A nanobody against an FkbM methyltransferase domain

The starting design was a 118-residue nanobody set against helices and adjoining loops of an FkbM methyltransferase domain-containing protein from candidate-phyla bacteria. All structures were computed, and every verdict on binding came from a prediction rather than an experiment.

Target: MKIFLDIGAHVGQTTKIALEEKYGFDKVYCFEPVEECSNVLKKIEDTRVIVCEYGLWSENCTKQIFNPGSKGASVFADKFRDTPESREIKLVSAGDWFAQNLKPEDQVYLKINCEGAECAILDNLINSGEYKKVNVLMVDFDVRKIPSQKHLMAEMKTRLNKLDIPKIFYIDEYHLGKGTHSYFTHYWLDNS

Starting nanobody: QVQLQESGGGLVQAGGSLRLSCAASAANFIIIEMGWYRQAPGKERAAAAAADIMGSTEAADSVKGRFTISRDNAKNTVYLQMNSLKPEDTAVYYCAAAVLGPTFEEYWGQGTQVTVSS

Structure prediction before any mutation:
């Protein structure tokens, strides 16, 4: 099957684009641990959409998410100057999820835009070998905005560039001067 | 159906300010994102700013720091505060909405002219 994984789906901005007929996805999995956002996603009546009311991580756990409901919500408190509201969320091992839900013959498009979890997710996919199922990767290294985590970006890009992933798009290298998030999502899907 | 009503355009001197408004009439629909696009004569329509239903915003680099988008969910209305206007900001400004009904749809306003004189 042709499968789209929307990690950090929020209120469906990327999912909306992935559902356009020209892209031909058979399934679109939306990962969104914040209830207010996942409740919007659950109102999508398209039968290709599967809503996962949890995030992905390096293991099964729970964590506090700060500033829940915003696009910028993160499990890392030091992303924020103030002490924002927080909420407990469910996280699932990315490698275990891939092993249980994806087949080697699937054509997998993986989008990771989850405000700091990207390195933990990618590390787990690499160490488990499940990254080999990914045909197209689009990742935003929002760790660049998080003081405790920003050192991880360069190391992870180096690791990714050594792998046999057919196509990788680094969103953090595409500045918004050319457009909005929707523009980059179309660019990514049109060029993959 | 969703209808978008733009207002607030006009003529302004360089360095001046304008505030655009766009009100959406939407029964039984969720407007997941509203935004502003602009089109200068002979150019492609380009995104300027967007605000989602959860209150998050983004703006194109060409207008960051000068344009501020805000959204009133109770009124289904989005506002674009345009400061430090430049002649290159001269364009027709279109409101757009990404809407979740039975399926995802996109709706556009009629456009409002903004002219910035030197």
């Amino acid at each position: 099957m042709k499968i789209f994984l929307d990690i950090g789906a929020h209120v469906g901005q990327t999912t909306k684009i992935a559902l356009e007929e020209k892209y031909g996805f058979d399934k679109v999995y939306c990962f969104e641990p914040v209830e207010e956002c996942s409740n919007v996603l659950k109102k999508i009546e398209d039968t290709r959409v599967i809503v996962c009311e949890y995030g992905l991580w390096s293991e099964n756990c729970t964590k506090q998410i700060f500033n829940p409901g915003s696009k910028g919500a993160s499990v890392f408190a030091d992303k924020f100057r103030d002490t924002p509201e927080s909420r407990e969320i469910k996280l699932v091992s990315a490698g275990d999820w891939f092993a249980q839900n994806l087949k080697p013959e699937d054509q997998v498009y993986l989008k990771i835009n989850c405000e700091g979890a990207e390195c933990a997710i990618l590390d787990n996919l690499i160490n488990s070998g499940e990254y080999k199922k990914v045909n197209v990767l689009m990742v935003d290294f929002d760790v660049r905005k998080i003081p405790s985590q920003k050192h991880l970006m360069a190391e992870m890009k180096t690791r990714l560039n050594k792998l046999d992933i057919p196509k990788i798009f680094y969103i953090d290298e595409y500045h918004l001067g050319k457009g909005t998030h929707s523009y980059f999502t179309h660019y990514w899907l049109d060029n993959s | 159906q969703v209808q978008l009503q733009e207002s607030g355009g006009g003529l302004v001197q360089a360095g001046g300010s304008l505030r655009l408004s766009c009100a959406a009439s939407a029964a039984n629909f969720i407007i997941i994102e509203m935004g502003w696009y602009r089109q200068a004569p002979g150019k492609e329509r380009a995104a300027a700013a967007a605000a989602d239903i959860m209150g998050s915003t983004e703006a194109a680099d060409s207008v960051k720091g000068r344009f501020t988008i805000s959204r009133d969910n109770a009124k289904n209305t989005v506002y674009l505060q345009m400061n430090s206007l430049k002649p290159e900001d001269t364009a027709v400004y279109y409101c757009a909405a990404a809407v979740l009904g039975p399926t995802f749809e996109e709706y556009w306003g009629q456009g409002t002219q903004v002219t910035v004189s030197s």

Numbering ran sequentially along each chain, without an antibody scheme. In CDR1, I30 leaned on the target's K43 and E33 formed a salt bridge with its K71. CDR2 met the target's H10, V11, Q13, C37, G69, K71, T180 and H181, while CDR3 covered its K16, L19, K43 and I44. Framework residues A47 and D61 reached the target's L176–T180 loop. Each candidate carried two nanobody mutations and was compared with the template, the best design up to that point.

1. The candidate carrying E33Y/E58A was predicted to underperform the template by a wide margin. Both glutamates had formed salt bridges with the target's K71, and E58 had also met its T180 and hydrogen-bonded to its H181 backbone. The candidate could not be placed reliably, perhaps because the lysine had lost both counter-charges.

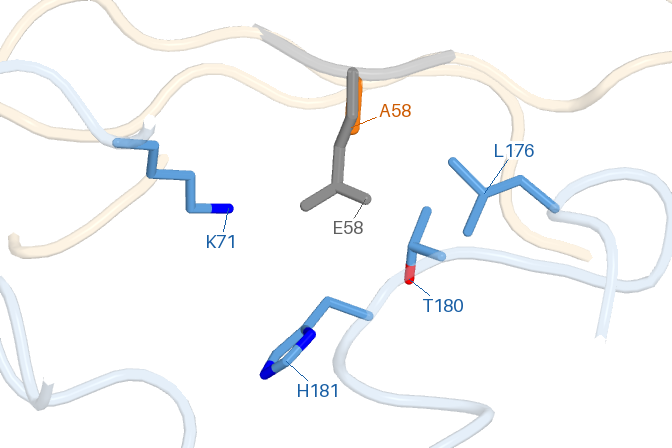
E58A is overlaid on the earlier pose near the target's K71, L176, T180 and H181, with the old side chain gray, the new one orange and target residues blue. These views use one predicted model apiece and draw its polar contacts as dashes; the discussion ignores those that don't recur across predictions.

2. Versus the template, A98L/E105K was predicted to bind better, and it became the new template. In CDR3, leucine lay against the target's K16 as alanine had, plausibly covering more of the lysine's hydrocarbon stem. Neither residue at 105 held a lasting contact. Elsewhere, the nanobody's I32, E33 and M54 gained contacts with the target's V11, Q13 and E36, respectively.

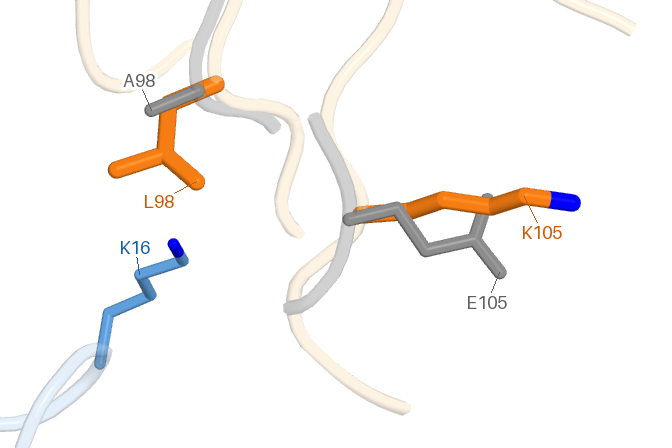
A98L/E105K is shown with the target's K16.

3. Introducing E33Y/S56K severely impaired predicted binding. E33 had engaged the target's Q13 and K71, and S56 in CDR2 had hydrogen-bonded to the K71 backbone. No dependable arrangement emerged. Removing an acid while adding a lysine beside K71 probably made the local charge unfavorable.

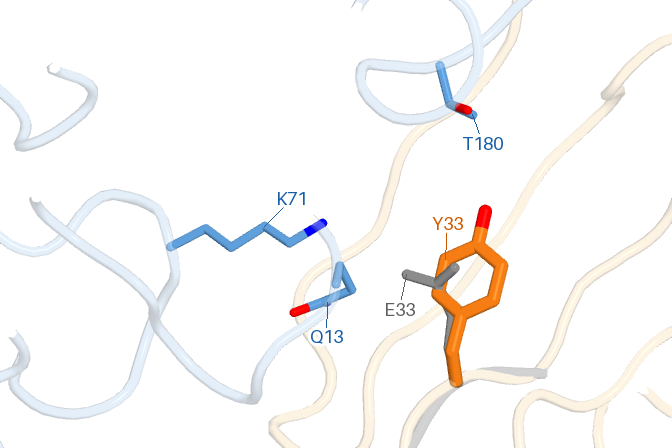
E33Y is overlaid on the earlier pose beside the target's Q13, K71 and T180.

4. I32T/L100Y against the template gave the template a large predicted advantage. I32 in CDR1 had rested on the target's V11, and L100 in CDR3 on its K43 and I44. The candidate's position was uncertain; either a smaller, polar threonine or a bulkier tyrosine could have spoiled these nonpolar contacts.

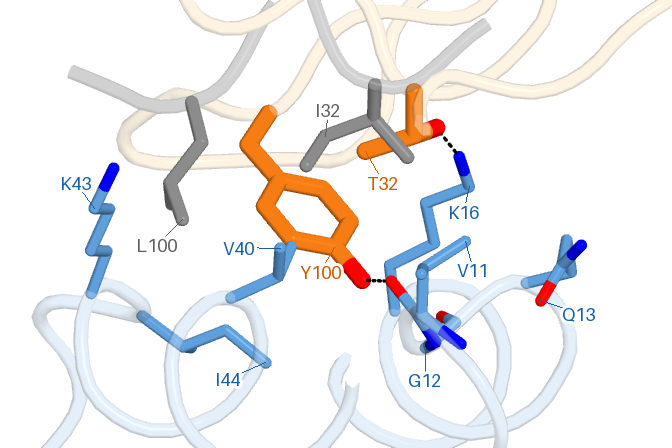
I32T/L100Y is shown among the target's V11, Q13, K16, V40, K43 and I44.

5. With D52F/G101N, the nanobody fell far short of the template in predicted binding. D52 in CDR2 had hydrogen-bonded to the target's H10 and Q13, which a phenylalanine side chain cannot do, whereas G101 in CDR3 had only grazed its K43. The complex was poorly defined. I would suspect the lost aspartate first, though asparagine might also have strained the loop.

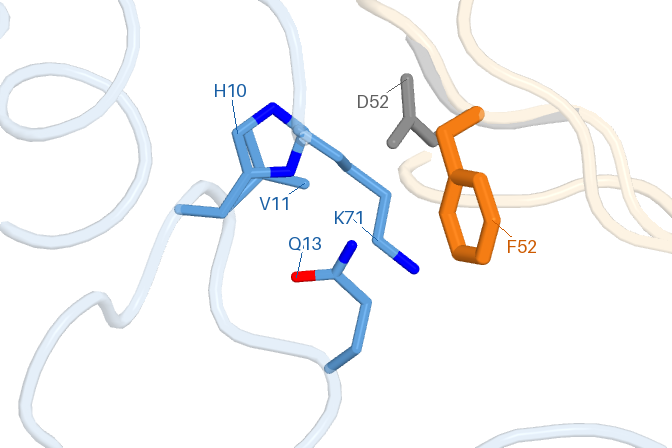
D52F is shown beside the target's H10, V11, Q13 and K71.

6. Relative to the template, A50L/S56L was expected to bind better, and both CDR2 mutations were carried forward. L50 reached the target's T180, where alanine had made no stable contact. L56 gave up serine's hydrogen bond to the target's K71 backbone but still lay against that residue. Added nonpolar contact apparently outweighed the lost bond.

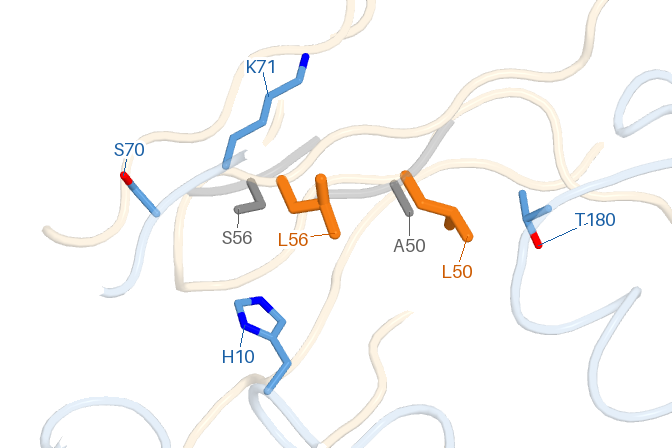
A50L/S56L is shown with the target's H10, S70, K71 and T180.

7. F104G/E106L sharply weakened predicted binding. In CDR3, F104 had spanned the target's G12, K16, L19 and I44, and E106 had formed a salt bridge with its K16. Removing both the ring and the charge presumably left this patch with little to hold, and the candidate found no convincing placement.

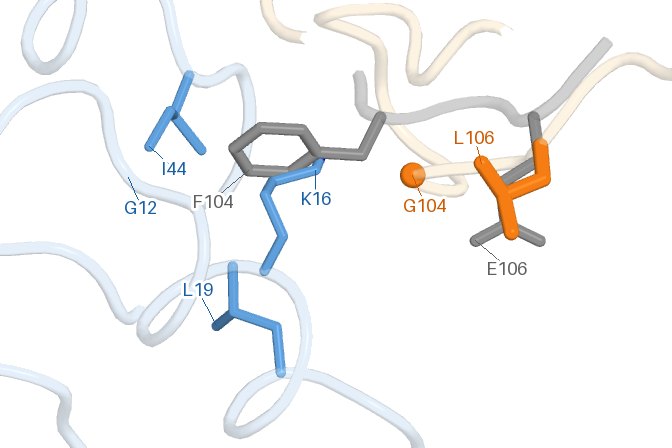
F104G/E106L is shown against the target's G12, K16, L19 and I44.

8. Between L50Y/E106Q and the template, the prediction favored the template. Y50 kept the contact with the target's T180 and added a hydrogen bond to its H181 backbone, while the nanobody's E33 settled against Q13. Neutral Q106, however, let go of the target's K16, and F104 came away from its L19. The CDR3 losses seemed to exceed the gains.

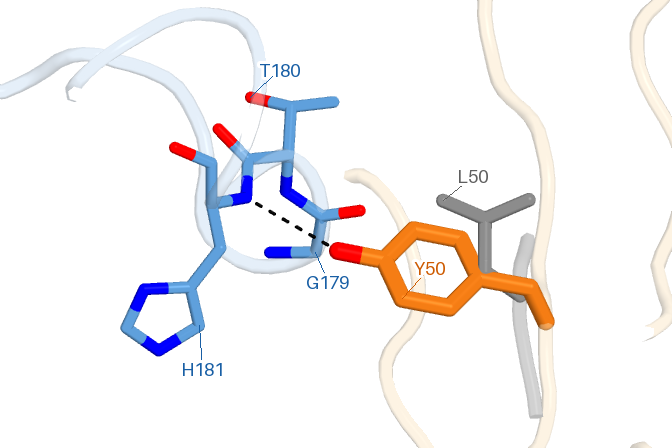
L50Y is shown beside the target's G179, T180 and H181.

9. The L98A/P102A candidate trailed the template in predicted binding. A98 still touched the target's K16. In CDR3, P102 had lain against the target's E45 with a backbone-to-backbone hydrogen bond, but A102 merely brushed E45 and D46. The nanobody's I32 also lost the target's V11 and Q13, so the cost could have arisen in either region.

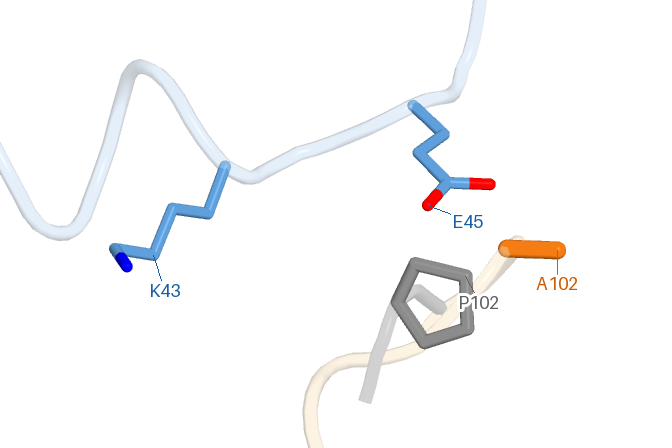
P102A is shown near the target's K43 and E45.

10. Compared with the template, T57V/P102G bound better in the prediction and took its place. V57 in CDR2, like threonine, only skimmed the target's K71. G102 gave up proline's packing against the target's E45 but kept the backbone hydrogen bond. Glycine may have let the loop relax, although the contacts did not explain the gain.

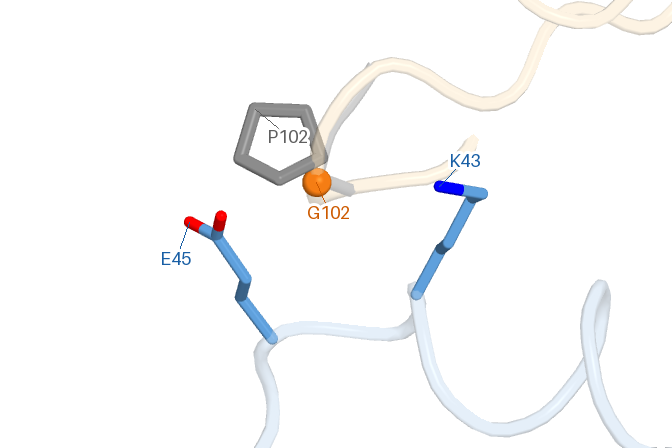
P102G is shown near the target's K43 and E45.

11. Adding E58L/F104Y reduced predicted binding. L58 lost glutamate's contact and hydrogen bond with the target's H181 and hardly reached its T180. Y104 gained a hydrogen bond to the target's V11 backbone and kept G12, K16 and I44, but lost L19. The nanobody's I32 and E33 also lost contacts with the target's Q13, and A47 with its T180, suggesting a broadly loosened interface.

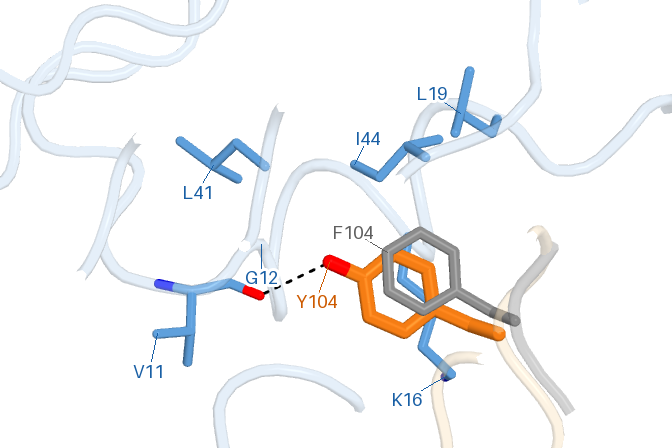
F104Y is shown among the target's V11, G12, K16, L19, L41 and I44.

12. Predicted binding for I32M/G55Y was far below the template's. I32 had fitted against the target's V11 and Q13, while G55 in CDR2 had scarcely met its K71. No trustworthy complex resulted. Methionine might have fitted less snugly, or tyrosine might have distorted a turn that relied on glycine.

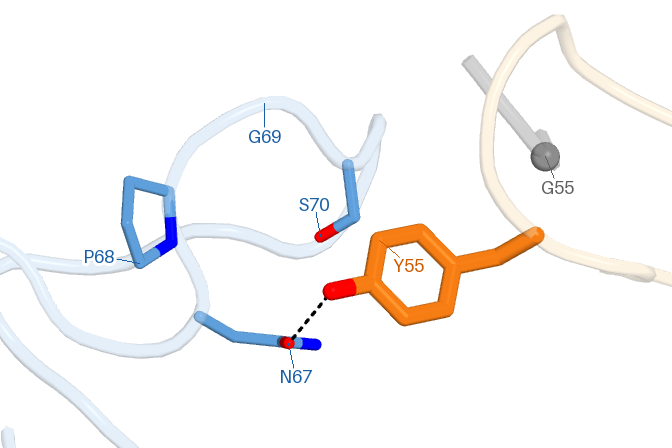
G55Y is shown beside the target's N67, P68, G69 and S70.

13. Against the template, I30Q/F104D was computed to bind much worse. I30 had leaned on the target's K43, and F104 had covered the largely nonpolar patch around its L19 and I44. The candidate's placement was unresolved. Both mutations traded hydrophobic surface for polar groups, and burying an aspartate would probably have been costly even near the target's K16.

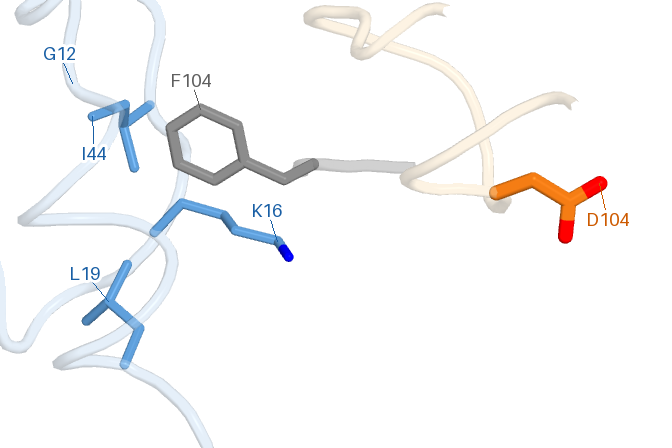
F104D is overlaid on the earlier pose against the target's G12, K16, L19 and I44.

14. G55D/G102V greatly impaired modelled binding. D55 remained at the fringe of the target's K71 and formed no salt bridge. V102 lost the backbone hydrogen bond to the target's E45, and F104 slipped off its G12. Branched valine may have disfavored the loop shape needed for that bond, though replacing G55 could also have contributed.

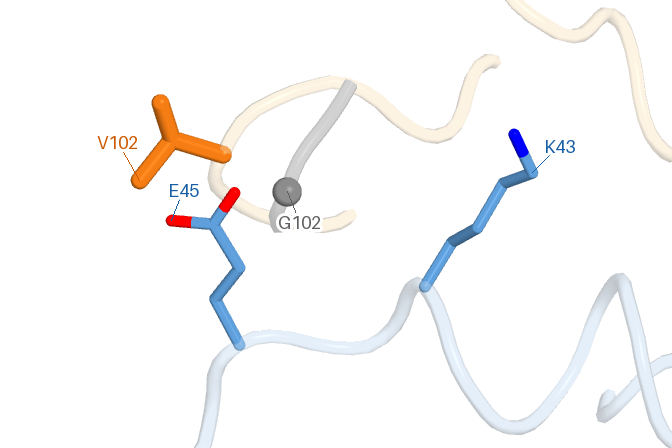
G102V is shown near the target's K43 and E45.

15. Set beside I32Y/L50P, the template held a large predicted lead. I32 had contacted the target's V11 and Q13, and L50 its T180; the candidate could not be positioned with confidence. Tyrosine may have crowded the first site, while proline could have disrupted the strand leading into CDR2.

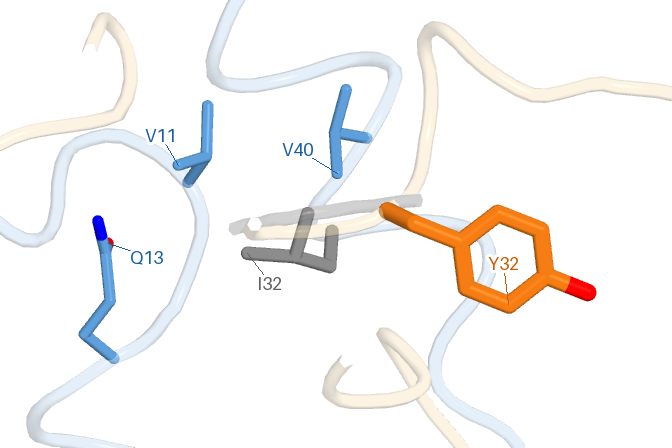
I32Y is overlaid on the earlier pose beside the target's V11, Q13 and V40.

16. Carrying E58T/G102Y, the nanobody was predicted to perform far worse than the template. E58 and G102 had hydrogen-bonded to the backbone of the target's H181 and E45, respectively. The candidate's orientation remained doubtful. Threonine was probably too short to stand in for glutamate, and tyrosine may have changed the CDR3 turn.

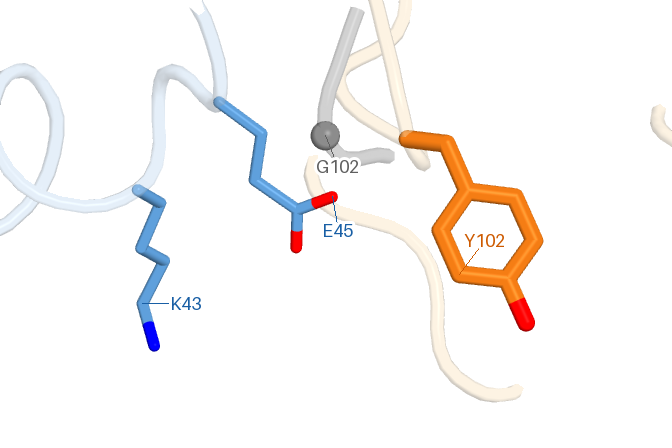
G102Y is overlaid on the earlier pose near the target's K43 and E45.

The best design was candidate 10, which combined A50L/S56L/T57V/A98L/P102G/E105K. Its interface was confidently modelled, and it was predicted to bind far better than the start.

Final nanobody: QVQLQESGGGLVQAGGSLRLSCAASAANFIIIEMGWYRQAPGKERAAAALADIMGLVEAADSVKGRFTISRDNAKNTVYLQMNSLKPEDTAVYYCAALVLGGTFKEYWGQGTQVTVSS

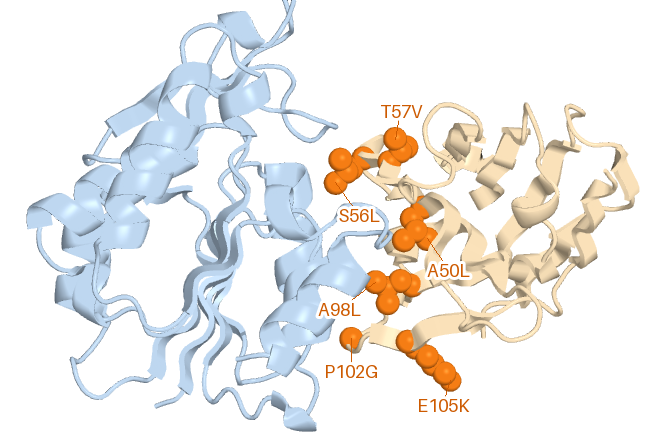
The final complex is shown with the target pale blue, the nanobody pale orange and side chains that differ from the start as orange spheres.

Because mutations came in pairs, the preferences at single positions remained inferences. The predictions favored aliphatic side chains on the nanobody at 30, 32, 50, 56, 98 and 100, meeting the target's V11, I44 and T180 and its lysines K16, K43 and K71. They also favored phenylalanine at 104, over the target's G12, K16, L19 and I44.

Around this packing, they favored keeping the nanobody's acids: E33 and D52 for the target's Q13 and H10, E58 for its H181 backbone, and E106 for its K16. Position 102 did best as glycine or proline, the residues seen to hold the backbone bond to the target's E45. The changes to avoid, on these predictions, were removing those acids, putting lysine at 56, shrinking or charging F104, replacing I32 or G55, and adding bulk at 100 or 102.